# Fitting a minibinder to the helical face of a PIN domain

The surface covered by this binder, on a PIN domain from Actinomycetota, centered on a helix of alanines and valines with arginines toward either end. Beside it, strands offered a mix of hydrophobic and charged side chains.

Target sequence: MRSIVLDNEAVQALTDARSPKHRVVVAHLAGVVARRRRGRVVEVVVPTAVRVEAGWDRTTPSAAAINRFGVLDYVLDSPCADLAARIQSATSTGVADAHIGATVRSLSSSEIVVLTSDPTDIAAVCSPSPVTIINL

The starting minibinder, 89 residues long: MRELERFANGVAYEAYEVLMSPNPPSGELVRRLLRRIEEAEERLERAAYEAIRERGEAARAEVDAIMELLSVHEDLRIAIEELLARLEQ

Modelled complex:
Amino acid sequence: MRSIVLDNEAVQALTDARSPKHRVVVAHLAGVVARRRRGRVVEVVVPTAVRVEAGWDRTTPSAAAINRFGVLDYVLDSPCADLAARIQSATSTGVADAHIGATVRSLSSSEIVVLTSDPTDIAAVCSPSPVTIINL
Amino acid sequence: MRELERFANGVAYEAYEVLMSPNPPSGELVRRLLRRIEEAEERLERAAYEAIRERGEAARAEVDAIMELLSVHEDLRIAIEELLARLEQ
């Protein structure tokens, strides 16, 4: 299984067509559309702390574009929060980045891709888990 | 490398728009799009090979990113080929 994880910049770029990164994010997610048309399983995931930082509310009409890609939440539940807290302590990163790291370490997917504008911080929170980092 | 990424991303974005459009594209447009996807694949493959040749393991992160974008284009090519086949029925 393949999972694509969005950081807050990717979410913001996807939701705003005027963003200079909009086309880049859509270009990388175009493969999801193609895979799903062939009946292949691929997940697009957003850690819920990332949603808070990005200000993304699924219940508004402006979220329709994100919902088209079928973006799934990865919730910050109790075990995930324990892991994120350890990551945050070790890396001195923010809550959203720590949640991304906890998400990556918790996913059972064989291939994990992270779309981010801060590859250094993302590499730090995801280490030592194997991940492909796409710098927006 | 930045220029190649811009080209490849532009091709992928165009393919996405064609696949999501409610209006059927012309066969000529689809054939041109396929040639551009194939060009992107060739250039991305060459860039990955050259990065490995020149820097070996030091290029791992760059090669991984190139291979991901190549995978996106391979998926798109298959979908666009299927679209062309349906248009030509």

All structures and outcomes here were model predictions, and experiments might show something different. Each variant was made by mutating the best binder so far, called the parent, and was compared with it.

## Along the central helix

The first variant combined Leu19Phe and Leu76Gln, replacing leucines that rested on the target's Arg37 and Ala30, respectively. The pair was expected to lower affinity sharply. Phe19 stayed against Arg37 and added a backbone hydrogen bond, while Gln76 only grazed target Ala30 and Ala34. A polar amide may have suited those methyl groups poorly.

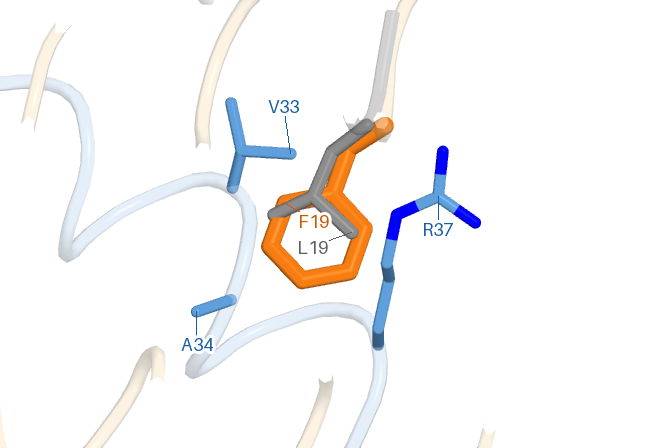
Leu19Phe, with the old side chain in gray, the new one in orange, and target Val33, Ala34 and Arg37 in blue. These views use one predicted model apiece and draw its polar contacts as dashes; the text counts only contacts that most of the models share.

Ala12Leu enlarged a residue facing target Ala27, and Tyr16Phe took the hydroxyl off a ring lying across target Val26, Ala30, Val33 and Phe69. Predicted binding showed a large loss relative to the parent. No reliable pose emerged, so crowding by leucine and loss of the hydroxyl both remained possible causes.

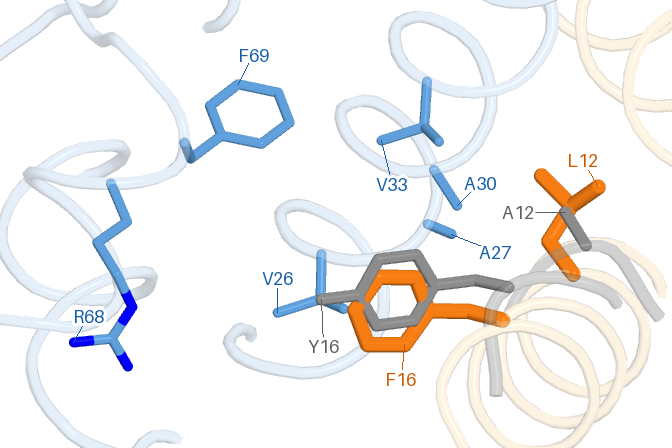
Tyr16Phe and Ala12Leu with target Val26, Ala27, Ala30 and Phe69.

Tyr16Asn removed that same ring, while Leu76Ile reshaped the contact with target Ala30. The modelled complex appeared less stable than the parent's. Ile76 kept its contact, but Asn16 reached only target Val26 and Ala30, suggesting that reduced coverage mattered. The binder's Arg86 also came near the like-charged target Arg37.

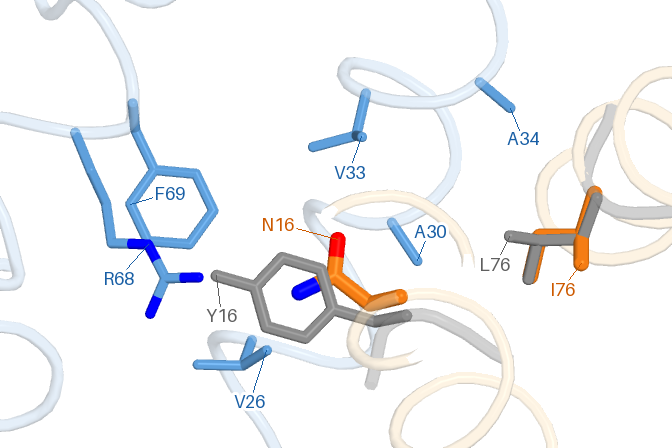
Tyr16Asn and Leu76Ile near target Val26, Ala30, Val33 and Phe69.

Ala12Tyr and Ala79Tyr put rings where methyl groups had met the target's Ala27 and Ala34. They were expected to weaken binding greatly. The binder could not be placed with confidence, perhaps because the closely spaced helices lacked room for one or both rings.

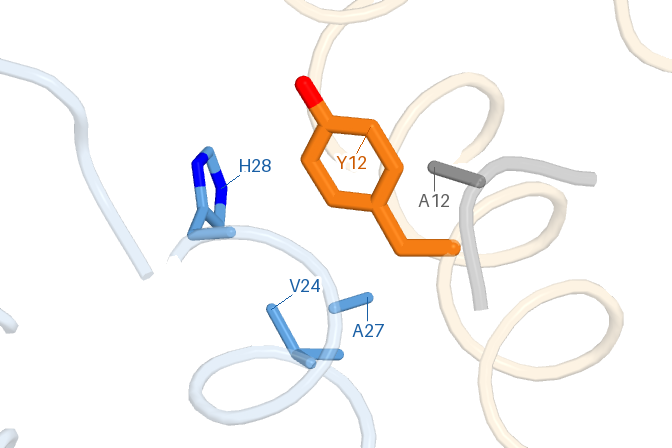
Ala12Tyr beside target Val24, Ala27 and His28.

Ile78Leu and Ala79Leu changed neighbors that touched target Arg38 and Ala34, respectively. Computed binding was about level with the parent, which was retained. Leu78 still met Arg38, and Leu79 spanned target Ala34, Arg37 and Arg38, while binder Met20 lost target Val33. Position 79 apparently had room for a moderately larger side chain.

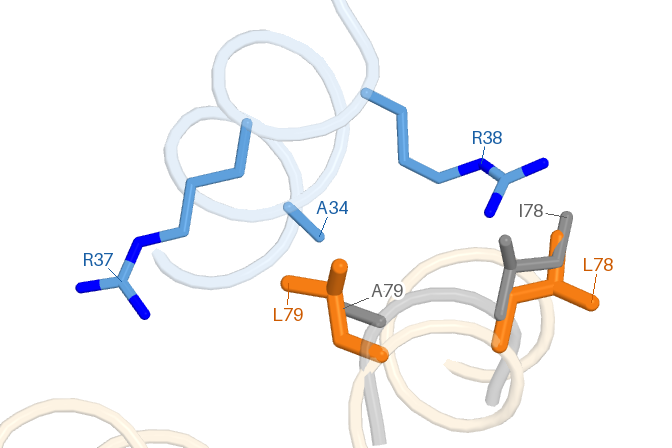
Ala79Leu and Ile78Leu with target Ala34, Arg37 and Arg38.

Tyr16Lys and Leu76Gln replaced two residues that shared the hydrophobic patch around target Ala30. The complex was predicted to be far less stable, and its arrangement was uncertain. Burying a charge and an amide against this patch would probably be costly.

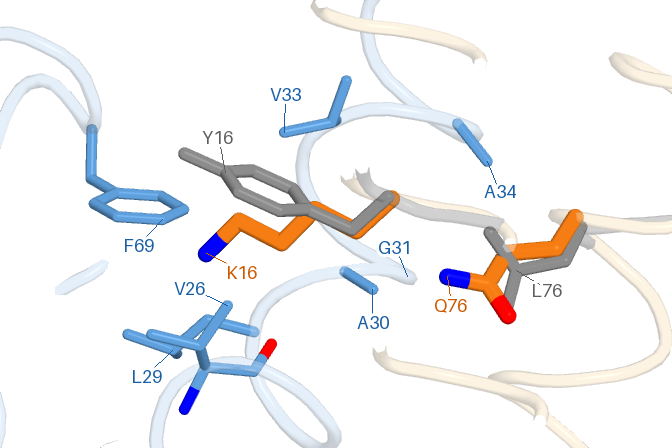
Tyr16Lys and Leu76Gln, overlaid on the parent's pose, near target Val26, Ala30 and Ala34.

Asp75Leu removed an acid that formed salt bridges with target Arg35 and Arg38, and Leu76Met altered the neighboring contact with target Ala30. Affinity was expected to fall steeply. There was no dependable structure to inspect, but the missing charge pairing was a plausible cause.

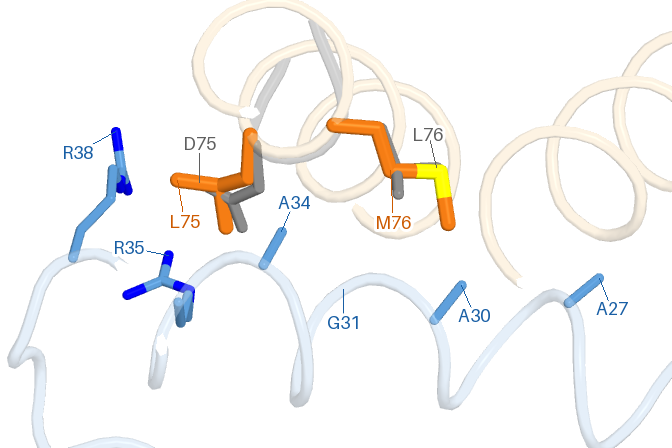
Asp75Leu and Leu76Met, overlaid on the parent's pose, with target Ala30, Arg35 and Arg38.

Tyr13Asp replaced a ring lying against target Arg23 and Val26, while Ala79Trp added one opposite target Ala34. The result was a large predicted loss of binding, with no trustworthy placement. Lost packing at one site, excess bulk at the other, or both could have been responsible.

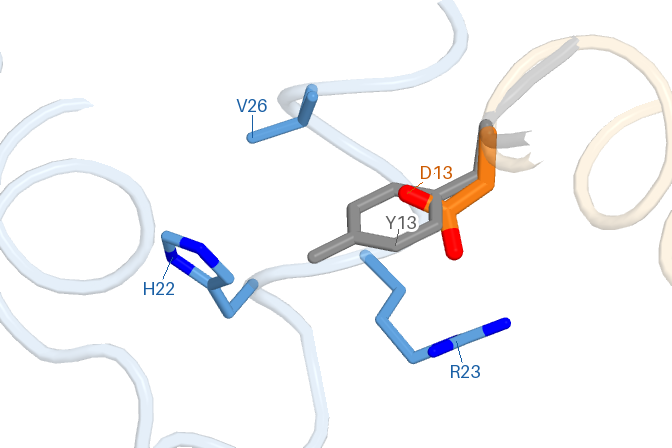
Tyr13Asp, overlaid on the parent's pose, beside target His22, Arg23 and Val26.

## Between the strands and the arginine cluster

Tyr16Ile revisited the patch around target Ala30. It came with Glu68Asp, which shortened an acid that paired with target Arg2 and lay on Val113 and Ile134 in the target's strands. The modelled complex appeared much less stable than the parent's. Its geometry was unresolved, though both shorter side chains may have fallen short of their partners.

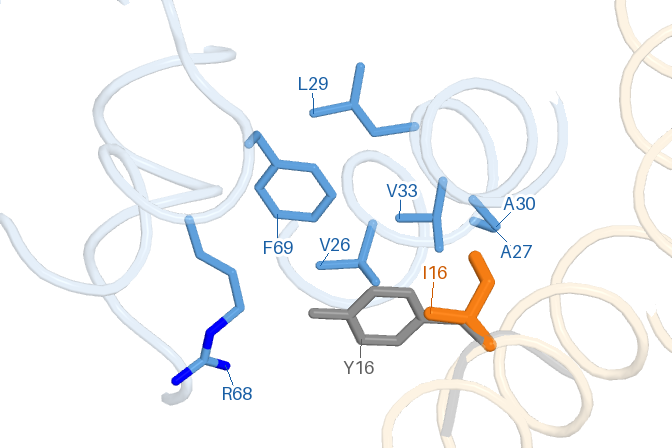
Tyr16Ile, overlaid on the parent's pose, among target Val26, Ala30, Val33 and Phe69.

Val72Met lengthened a residue that only brushed target Ala27, His28 and Gly31, and Asp75Tyr replaced the acid bridging target Arg35 and Arg38. Together they were expected to reduce affinity greatly. No convincing pose was found. As with Asp75Leu, losing the charge may have hurt, and the added bulk could have compounded it.

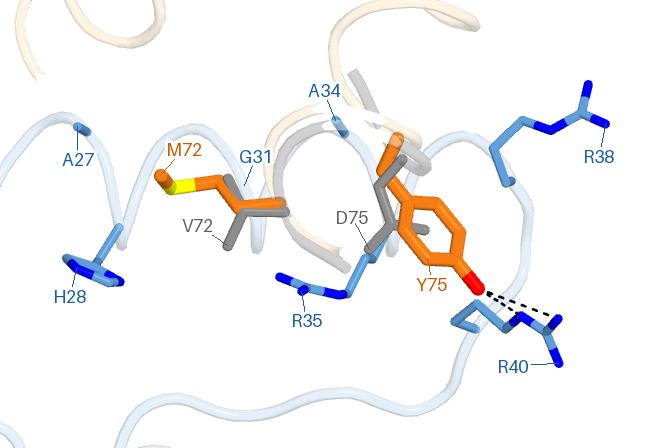
Asp75Tyr and Val72Met facing target His28, Gly31, Arg35 and Arg38.

Leu19Met changed the contact with target Arg37, while Glu68Lys reversed the charge facing target Arg2. Predicted binding fell far below the parent's. Met19 touched more of the target helix and Lys68 formed a salt bridge with target Glu111, but the lysine also sat close to Arg2. Repulsion there may have outweighed the new contacts.

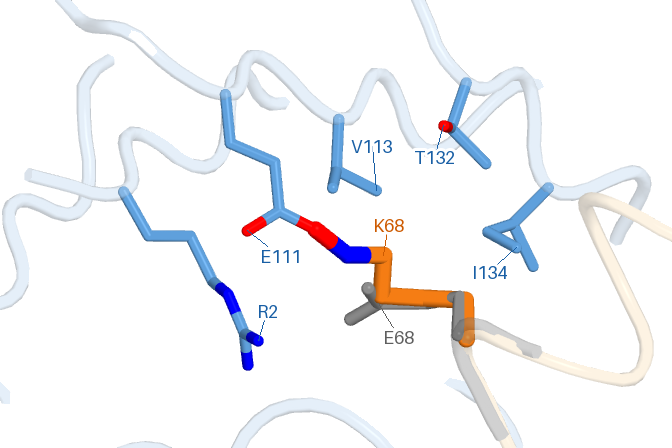
Glu68Lys among target Arg2, Glu111, Val113 and Ile134.

Leu69Glu and Ala79Asp introduced acids where leucine had skimmed target His28 and alanine had met target Ala34. The modelled complex appeared more stable, and this variant became the parent. Glu69 settled against His28, while Asp79 kept Ala34 and formed salt bridges with target Arg37 and Arg38. Binder Asp75 also gained a backbone hydrogen bond to Arg38. Matching the cluster's positive charge probably helped, although neither mutation was tested alone.

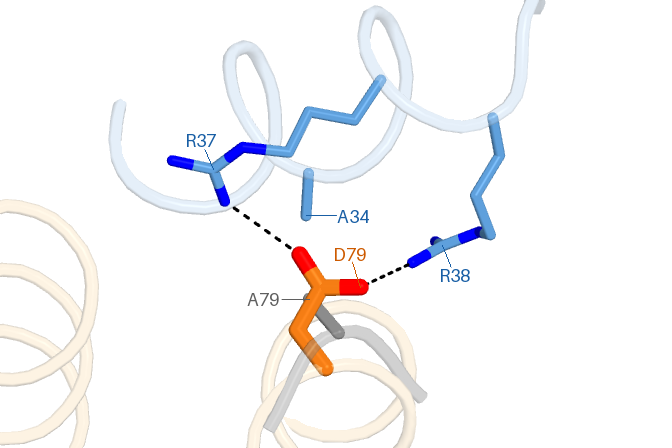
Ala79Asp beside target Ala34, Arg37 and Arg38.

## The start of the helix and the neighboring strands

Asn9Asp and Ala12Ser made two residues touching target Ala27 more polar. They were expected to lower affinity far below the new parent's. Asp9 made only glancing contact with target Arg23, as did Ser12 with Ala27. Meanwhile, binder Leu4 reached target Leu136 and binder Phe7 reached target Ala27 and His28, suggesting that the binder had shifted.

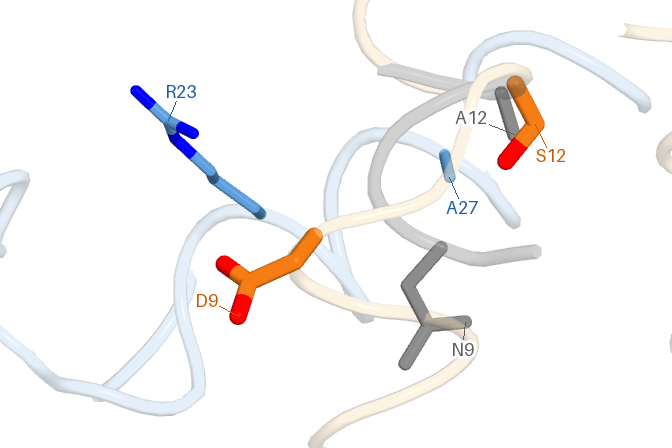
Asn9Asp and Ala12Ser near target Arg23 and Ala27, with the parent overlaid on the variant's pose.

Asp64Ser and Glu69Ala removed two acids, one just within reach of target Thr132 and the other against target His28. Computed binding roughly matched the parent's, so neither mutation was kept. Ser64 hydrogen-bonded to Thr132, and Ala69 had no lasting contact. This hinted that Asp79 mattered more than Glu69 in the earlier gain, unless the new bond masked a loss.

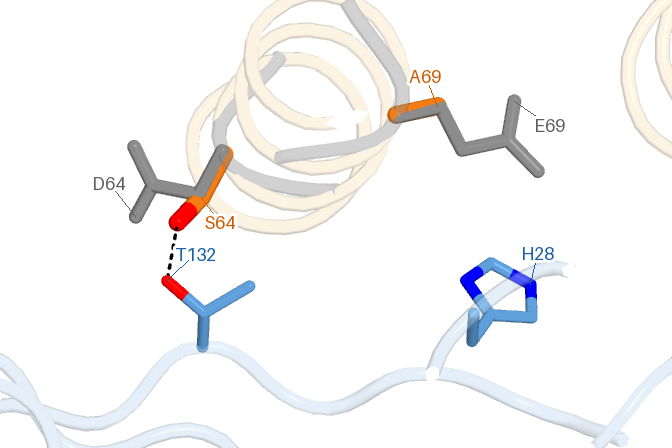
Asp64Ser and Glu69Ala with target His28 and Thr132.

Glu5Tyr changed a residue with no consistent target partner, and Glu68Phe replaced the acid that paired with target Arg2 over Val113 and Ile134. The complex was predicted to be more stable, and both mutations were carried forward. Tyr5 still had no regular contact, but Phe68 nestled among target Arg2, Ile4, His28, Val113 and Ile134. Binder Glu69 gained a hydrogen bond to His28, while binder Asn9 lost target Ala27. The ring's broader packing plausibly repaid the lost salt bridge, though a contribution from Tyr5 could not be excluded.

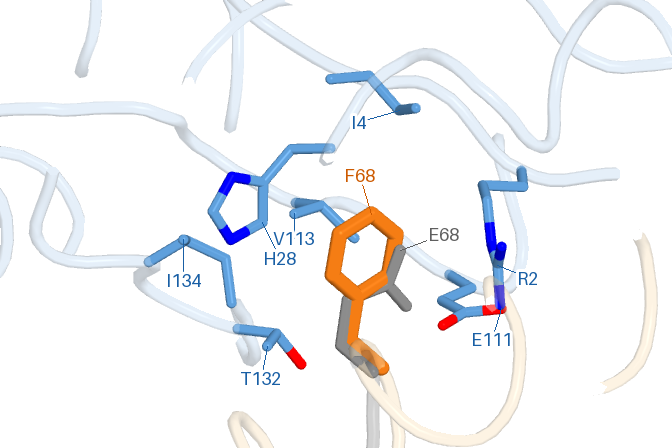
Glu68Phe among target Arg2, Ile4, His28, Val113 and Ile134.

Tyr13Asn removed the ring against target Arg23 and Val26, and Phe68Tyr added a hydroxyl to the ring on the strands. Affinity was expected to drop sharply. Tyr68 kept the same neighbors, whereas Asn13 hydrogen-bonded to the backbone of Arg23 but lost Val26. Reduced hydrophobic cover or an awkwardly buried hydroxyl might explain the loss, which came despite a new salt bridge from binder Glu17 to Arg23.

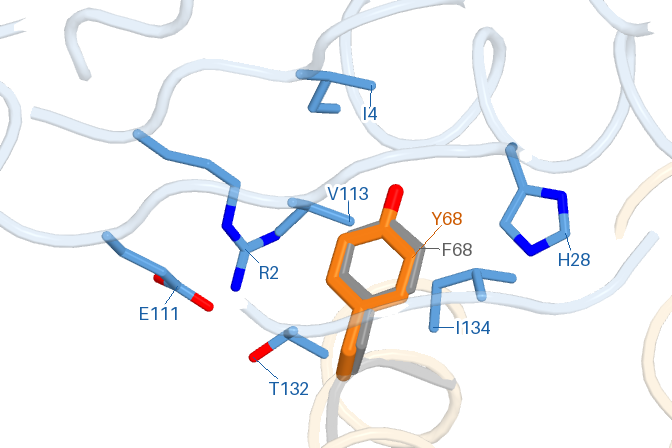
Phe68Tyr with target Arg2, Ile4, His28, Val113 and Ile134.

## The interface as a whole

The best design carried Glu5Tyr, Glu68Phe, Leu69Glu and Ala79Asp. It was predicted to bind far better than the starting binder, with a confidently modelled interface.

Its sequence: MRELYRFANGVAYEAYEVLMSPNPPSGELVRRLLRRIEEAEERLERAAYEAIRERGEAARAEVDAIMFELSVHEDLRIDIEELLARLEQ

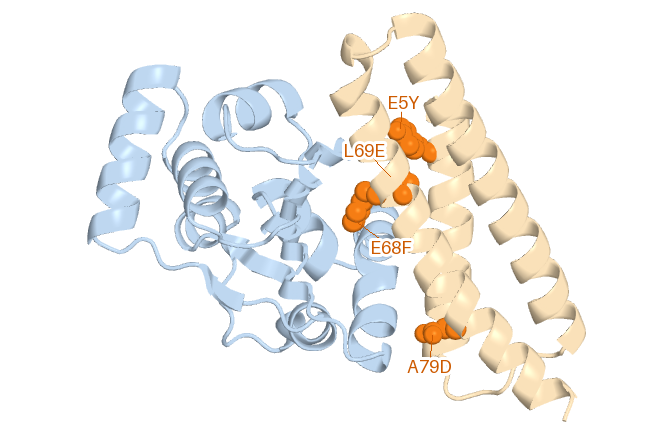
The whole final complex, with the target in pale blue, the binder in pale orange and side chains that differ from the start as orange spheres.

The predictions favored acids at binder positions 75 and 79, facing the target's Arg35, Arg37 and Arg38, and phenylalanine at position 68, over the target's strands. Along the hydrophobic stretch of the target helix, they favored keeping the binder's Tyr13 and Tyr16 rings, a small Ala12 and a nonpolar Leu76. Binder positions 64, 69 and 78 appeared more forgiving.

Because mutations came in pairs, the warnings for individual binder positions remained inferences. The predictions argued against enlarging position 12, putting large rings at 79, removing the acid at 75 or placing a positive charge at 68. They also discouraged trading hydrophobic cover for polar side chains at 13, 16 or 76, even where a new hydrogen bond formed.